# Reshaping a nanobody for an RNase P protein

The target was the ribonuclease P protein component from Eubacteriales.

Target sequence: MKNLVSIKLNKEFKRAYFQGKFKAHPYLVTYLIKNRGTVNRIGITTGKKIGKAHLRNRARRVIRAAYLNCREEIPFQTGYNIVFVAREKTPFIKSTELQKVMKKQLCFLLNQNAGFDQRRNRKDS

Starting nanobody, numbered sequentially along its chain: QLQLVESGGGLVQAGGSMRLSCAASRNIDGLLMGWHRQAPGKQRELVAKILDSWTEYADSVKGRFTISRDNTKNTVYLQMNSLKVEDTAVYYCAAANVTTGEEYWGQGTQVTVSS

Predicted complex (target, then binder):
């Protein structure tokens, strides 16, 4: 299936920022949070620092293309809201190069314990 | 560059109240703001966080502590009521830029609750 299901409500973006796991990179920040459904939903955020509308639209297209390719390359996991945040350089990177960054981020985040709040089992506790 | 400076800490009797303030060096609109604390010999833990109107609290402080913000003063507050000896810690103000993932931390303010 190649359909993308989008995050539509602003509160769902905010929830990902507020409670989600994330991984930052100069080309892309990725947030991941479990949803209540059975399908993945994606959201793309572009800020004014990206540039004018055509650059923000290009960043969105590059991110979408990279994501579709990542889904084909790694085991598909479902039930997540995924928010991609474009950085200033995002519209200028090819989708095939952004895909490499995104794949590493998604693999990291989907392998659990990728959060800043994770507490690993300690020998003395 | 964002600098955070906590104030309002000190000594307080159990059952008492205290308000911490965190002054930011620039606009905090849109930032994820929070308070963490670290008691002697323990790891730093989240106490409360706020993004826009969204708030979340550690279970140990729910109903007793309230986080709030005043964007016109670039200040975040932690109102602490019904204080307990176990609330004794250094309290840190923290901020995160959700578009870059960058985190910023204050130097901390000591809160000591005596019985």

All structures and binding outcomes here were computed, not measured.

## The binding loops at target Tyr17 and Phe18

The first design, p.Val98Tyr, was expected to bind about as well as the starting nanobody. In the binder's CDR3 loop, Val98 rested against target Tyr17 and made a backbone hydrogen bond to target Tyr31. Tyrosine kept both and added packing against Tyr31, to no evident benefit. The start remained the running best.

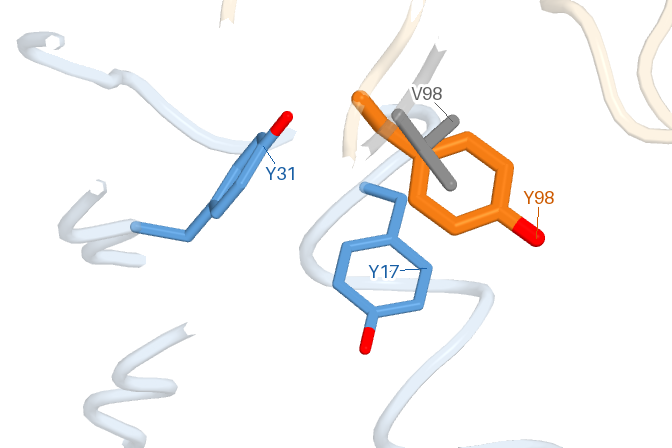
The change p.Val98Tyr beside target Tyr17 and Tyr31, with the old side chain gray, the new one orange and target residues blue. In every panel, a dashed line is a polar contact in that particular model; the text goes by what most predictions agree on, which may be fewer bonds.

The takeaway for p.Leu32Ile with p.Ile50Leu was that predicted binding improved. Before and after, binder residue 32 in CDR1 lay against target Phe18, while residue 50 in CDR2 only grazed it. Binder Asp52 gained packing against target Lys14, so these hydrophobic swaps may have subtly adjusted the fit. Both were carried forward.

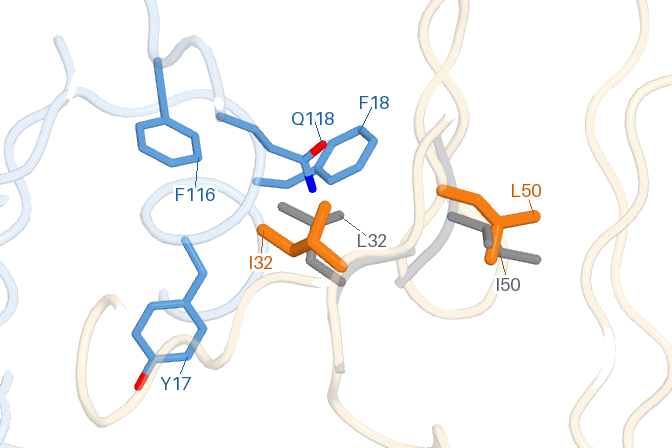
The changes p.Leu32Ile and p.Ile50Leu, with target Tyr17 and Phe18.

The sequence containing p.Trp54Glu and p.Glu103Phe was predicted to bind far more loosely. Binder Trp54 in CDR2 had covered Lys11, Arg15 and Phe18 on a target helix, whereas binder Glu103 had no stable contact. The variant could not be placed reliably, but losing the broad aromatic ring seemed the likelier cause.

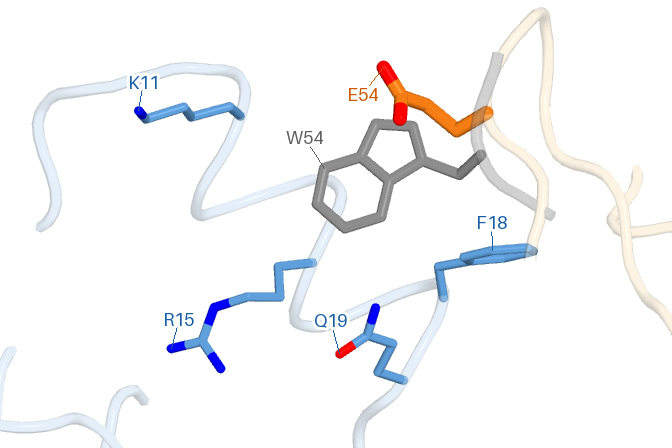
The change p.Trp54Glu, with target Lys11, Arg15, Phe18 and Gln19.

Carrying p.Ile32Leu and p.Trp54Gln, the binder formed a far weaker modeled interaction than the running best. Its position on the target was uncertain. Leu32 had already packed against target Phe18 in the start, which pointed suspicion at glutamine: although uncharged, it lacks tryptophan's flat hydrophobic face.

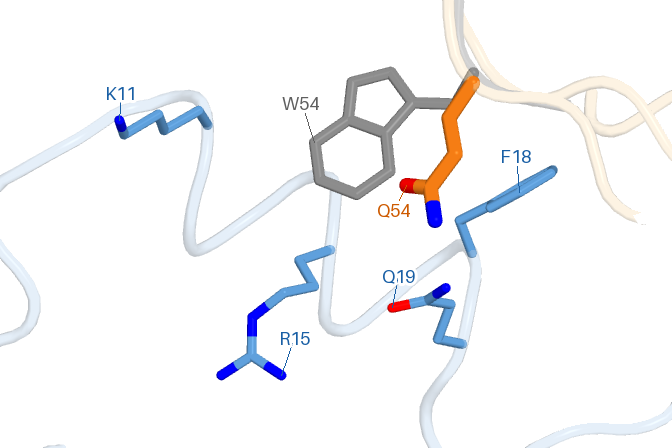
The change p.Trp54Gln, overlaid on the earlier pose beside target Lys11, Arg15 and Phe18.

With p.Trp54Glu, p.Thr99Ser and p.Glu103Asp, predicted binding weakened sharply. Besides removing the tryptophan, this design trimmed a methyl group from binder Thr99, which had leaned on target Val85. No dependable complex emerged, and the individual effects could not be separated.

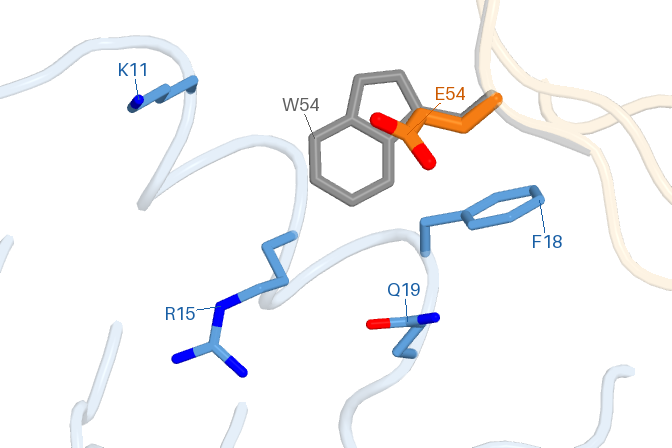
The change p.Trp54Glu, overlaid on the earlier pose beside target Lys11, Arg15 and Phe18.

## The margins of the site and the target helix

In the computational screen, p.Gly34Ser was predicted to strengthen binding, and it joined the running best. Neither residue at this CDR1 position touched the target consistently, so contacts did not explain the gain. Serine restricts the backbone more than glycine does and might have acted within the nanobody itself.

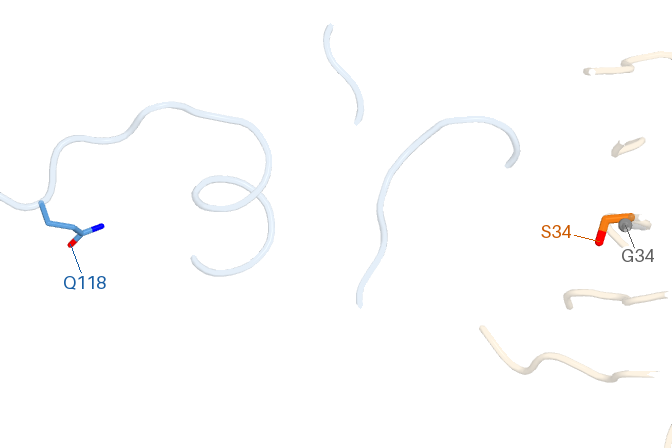
The change p.Gly34Ser, with target Gln118.

The design combining p.Leu50Ile, p.Asn97Ser and p.Gly101Asp was expected to bind much less tightly than the running best. All three binder positions had been peripheral: Leu50 brushed target Phe18, Asn97 brushed Tyr31, and Gly101 skimmed Phe22 and Ala24. A charged aspartate might have suited that last, nonpolar patch poorly, but there was no trustworthy structure to confirm it.

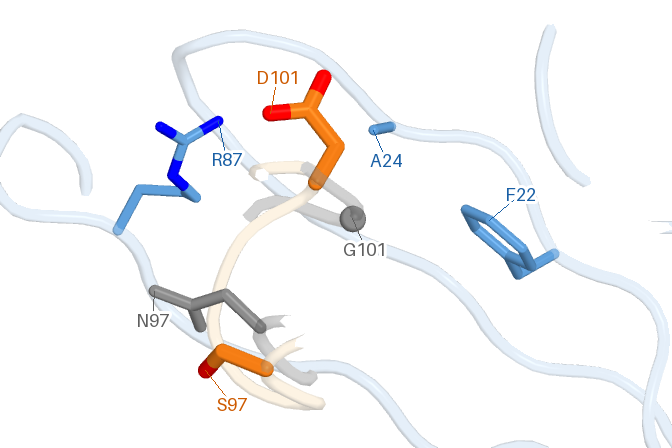
The changes p.Gly101Asp and p.Asn97Ser, with target Phe22, Ala24 and Arg87.

For p.Leu50Asn with p.Trp54Pro, the takeaway was a steep decline in predicted binding. Binder Asn50 still grazed target Phe18. Pro54 kept Phe18 but lost target Lys11, Lys14 and Arg15, and binder Glu56 lost its hydrogen bond to target Gln19. Proline's small ring probably could not span the helix as tryptophan had.

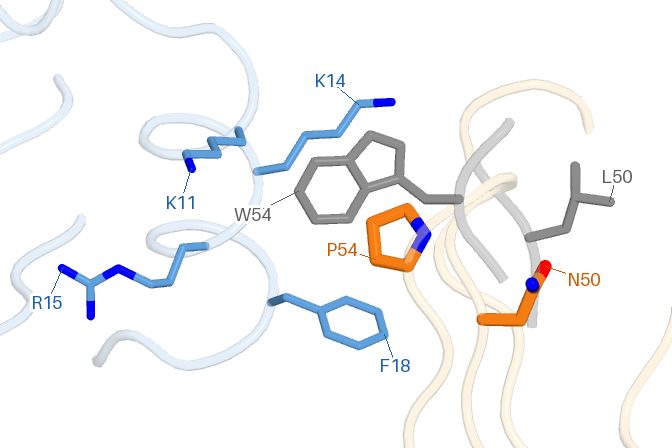
The changes p.Trp54Pro and p.Leu50Asn, with target Lys11, Lys14, Arg15 and Phe18.

## CDR3 and the target's strands

The sequence containing p.Val98Trp was computed to bind far more loosely. Binder Trp98 kept valine's contacts and added packing against Tyr31, Thr45 and Val85 on the target's strands, while binder Glu56 gained packing against target Gln19. The richer contacts did not account for the loss, a reminder that touching more of a target need not help.

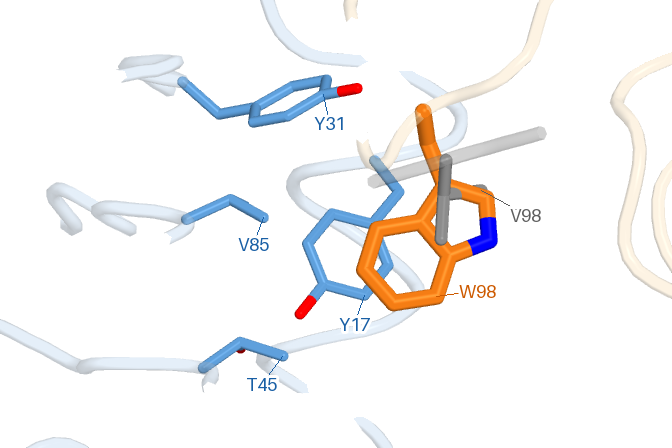
The change p.Val98Trp, with target Tyr17, Tyr31, Thr45 and Val85.

Carrying p.Leu50Ile and p.Val98Trp, the binder had a much weaker predicted interaction than the running best. Binder residue 50 stayed at the edge of target Phe18. Trp98 again reached target Thr45 and Val85, but binder Thr99 lost its hold on Val85, perhaps crowded by its larger neighbor.

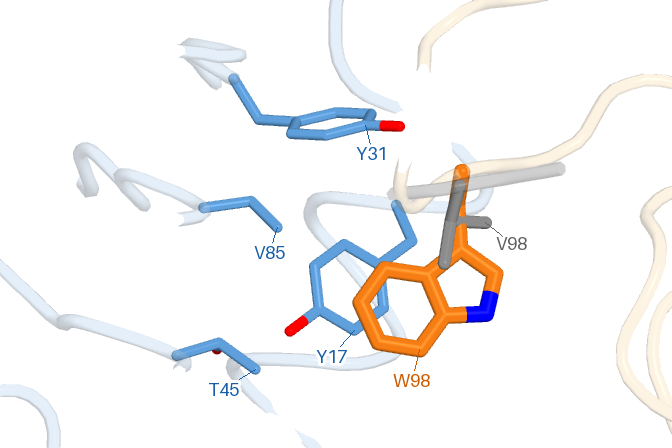
The p.Val98Trp change from this pair, with target Tyr17, Tyr31, Thr45 and Val85.

With p.Leu50Ile, p.Trp54Gln and p.Thr99Asp, predicted binding fell steeply. The binder had no well-defined placement. Removing its aromatic cover from the target helix and putting a charge beside hydrophobic target Val85 were both plausible costs.

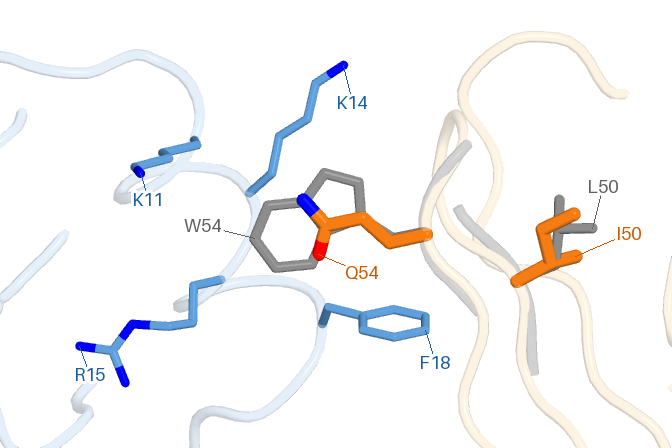
The changes p.Trp54Gln and p.Leu50Ile, overlaid on the earlier pose beside target Lys11, Lys14, Arg15 and Phe18.

In the screen, p.Ser34Gly, p.Asn97Asp and p.Val98Trp together were predicted to strengthen binding, and all three were carried forward. Binder Trp98 lay against target Tyr17, Thr45 and Val85 and kept the backbone hydrogen bond to Tyr31, while binder Thr99 again lost Val85. Gly34 had no lasting contact, and Asp97 only brushed target Tyr31.

These contacts resembled those of the earlier Trp98 designs and did not explain the reversal. Tryptophan's value apparently depended on Gly34, Asp97 or both, possibly through loop shape.

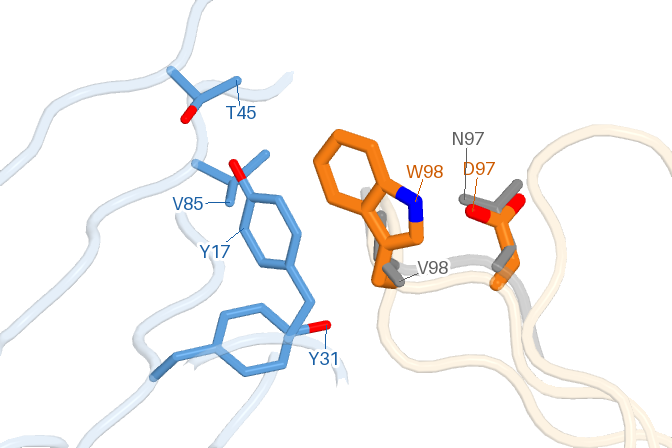
The changes p.Val98Trp and p.Asn97Asp, with target Tyr17, Tyr31, Thr45 and Val85.

## Across the CDR2 and CDR3 patches

The p.Trp54Glu design was expected to bind far less tightly than the new running best. Binder Glu54 retained only target Phe18, and the hydrogen bond from binder Glu56 to target Gln19 disappeared. An acid might look like a natural partner for target Lys11, Lys14 and Arg15, yet no salt bridge formed at this position. This isolated change suggested that their long side chains were better served by an aromatic face to lie against.

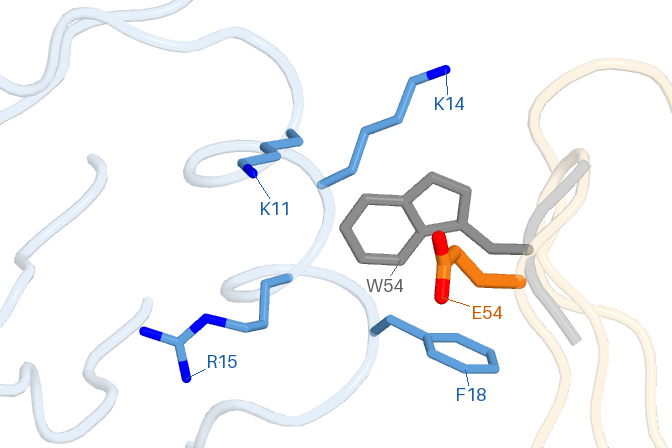
The change p.Trp54Glu, with target Lys11, Lys14, Arg15 and Phe18.

The takeaway for p.Thr100Trp was that predicted binding deteriorated greatly. Binder Thr100 had rested on Arg87 in a target loop. Tryptophan kept that contact and reached target Lys49 and Glu88, but binder Trp98 lost target Val85. The added bulk may have disturbed CDR3's seating on the strands.

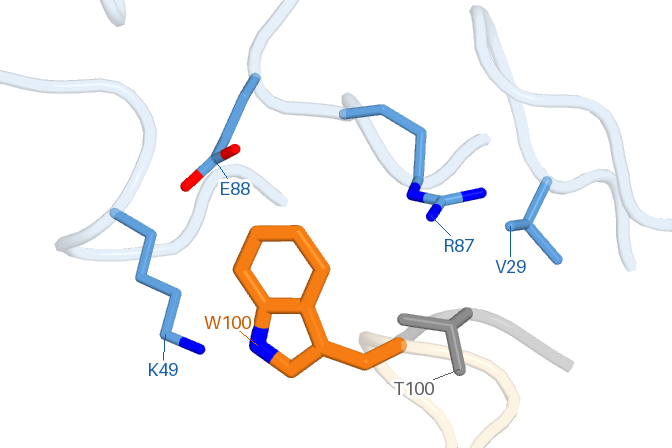
The change p.Thr100Trp, with target Val29, Lys49, Arg87 and Glu88.

The sequence containing p.Leu50Tyr, p.Leu51Arg and p.Trp98Ile was predicted to bind much more loosely. No reliable arrangement was found. Binder Leu51 had packed against target Phe18, so arginine would have brought positive charge toward an already basic helix. Enlarging residue 50 or removing the Trp98 ring from the strands could also have contributed.

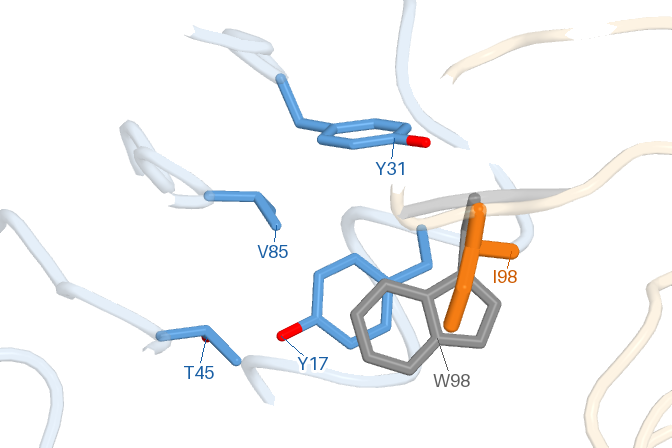
The change p.Trp98Ile, overlaid on the earlier pose beside target Tyr17, Tyr31, Thr45 and Val85.

Carrying p.Asp52Tyr and p.Trp98Val, the binder formed a far weaker computed interaction than the running best. Tyr52 traded a salt bridge with target Lys14 for simple packing, and Val98 no longer reached target Thr45 or Val85. The binder also shifted, and its Glu56 lost the hydrogen bond to target Gln19. With both patches altered, neither change could be blamed alone.

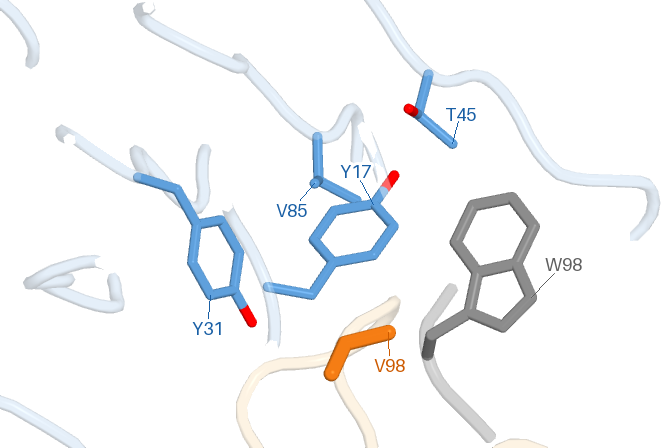
The change p.Trp98Val, with target Tyr17, Tyr31, Thr45 and Val85.

With p.Trp54Glu and p.Asp97Ser, predicted binding weakened drastically. The modeled complex was too uncertain to read. Stripping Trp54 from the target helix had been very costly by itself, so the effect of serine near target Tyr31 remained unknown.

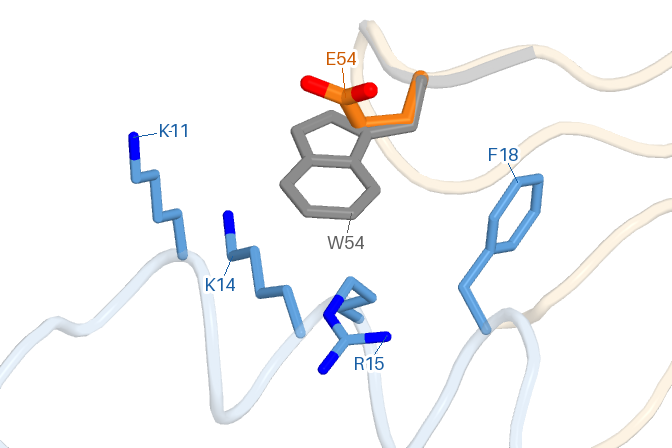
The change p.Trp54Glu, overlaid on the earlier pose beside target Lys11, Lys14, Arg15 and Phe18.

## The whole interface

The best design overall carried p.Leu32Ile, p.Ile50Leu, p.Asn97Asp and p.Val98Trp, with residue 34 back at glycine. It was predicted to bind far better than the start.

Its sequence: QLQLVESGGGLVQAGGSMRLSCAASRNIDGLIMGWHRQAPGKQRELVAKLLDSWTEYADSVKGRFTISRDNTKNTVYLQMNSLKVEDTAVYYCAAADWTTGEEYWGQGTQVTVSS

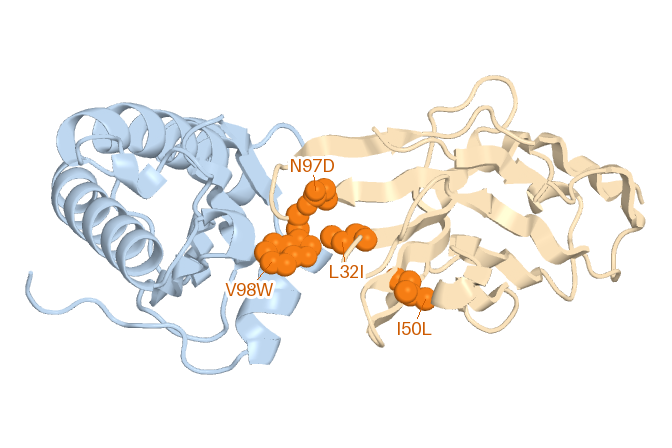
The final complex, with the target pale blue, the binder pale orange and side chains that differ from the start as orange spheres.

On the target helix, the predictions favored surrounding Phe18 with binder Ile32, Lys49, Leu51, Trp54 and Glu56. The clearest preference was for tryptophan at 54: every design with glutamate, glutamine or proline there fared far worse. Polar contacts completed the patch, with binder Asp52 pairing with target Lys14, binder Lys49 hydrogen bonding to the Phe18 backbone, and binder Glu56 to target Gln19.

On the strands, the predictions favored binder Trp98 over target Thr45, Val85 and nearby Tyr17, with its backbone bonded to Tyr31, but only in the company of binder Gly34 and Asp97. They favored keeping the small Thr100 against target Arg87. The choices to avoid were replacing Trp54, putting tryptophan at 100, and introducing Trp98 alongside Ser34 and Asn97.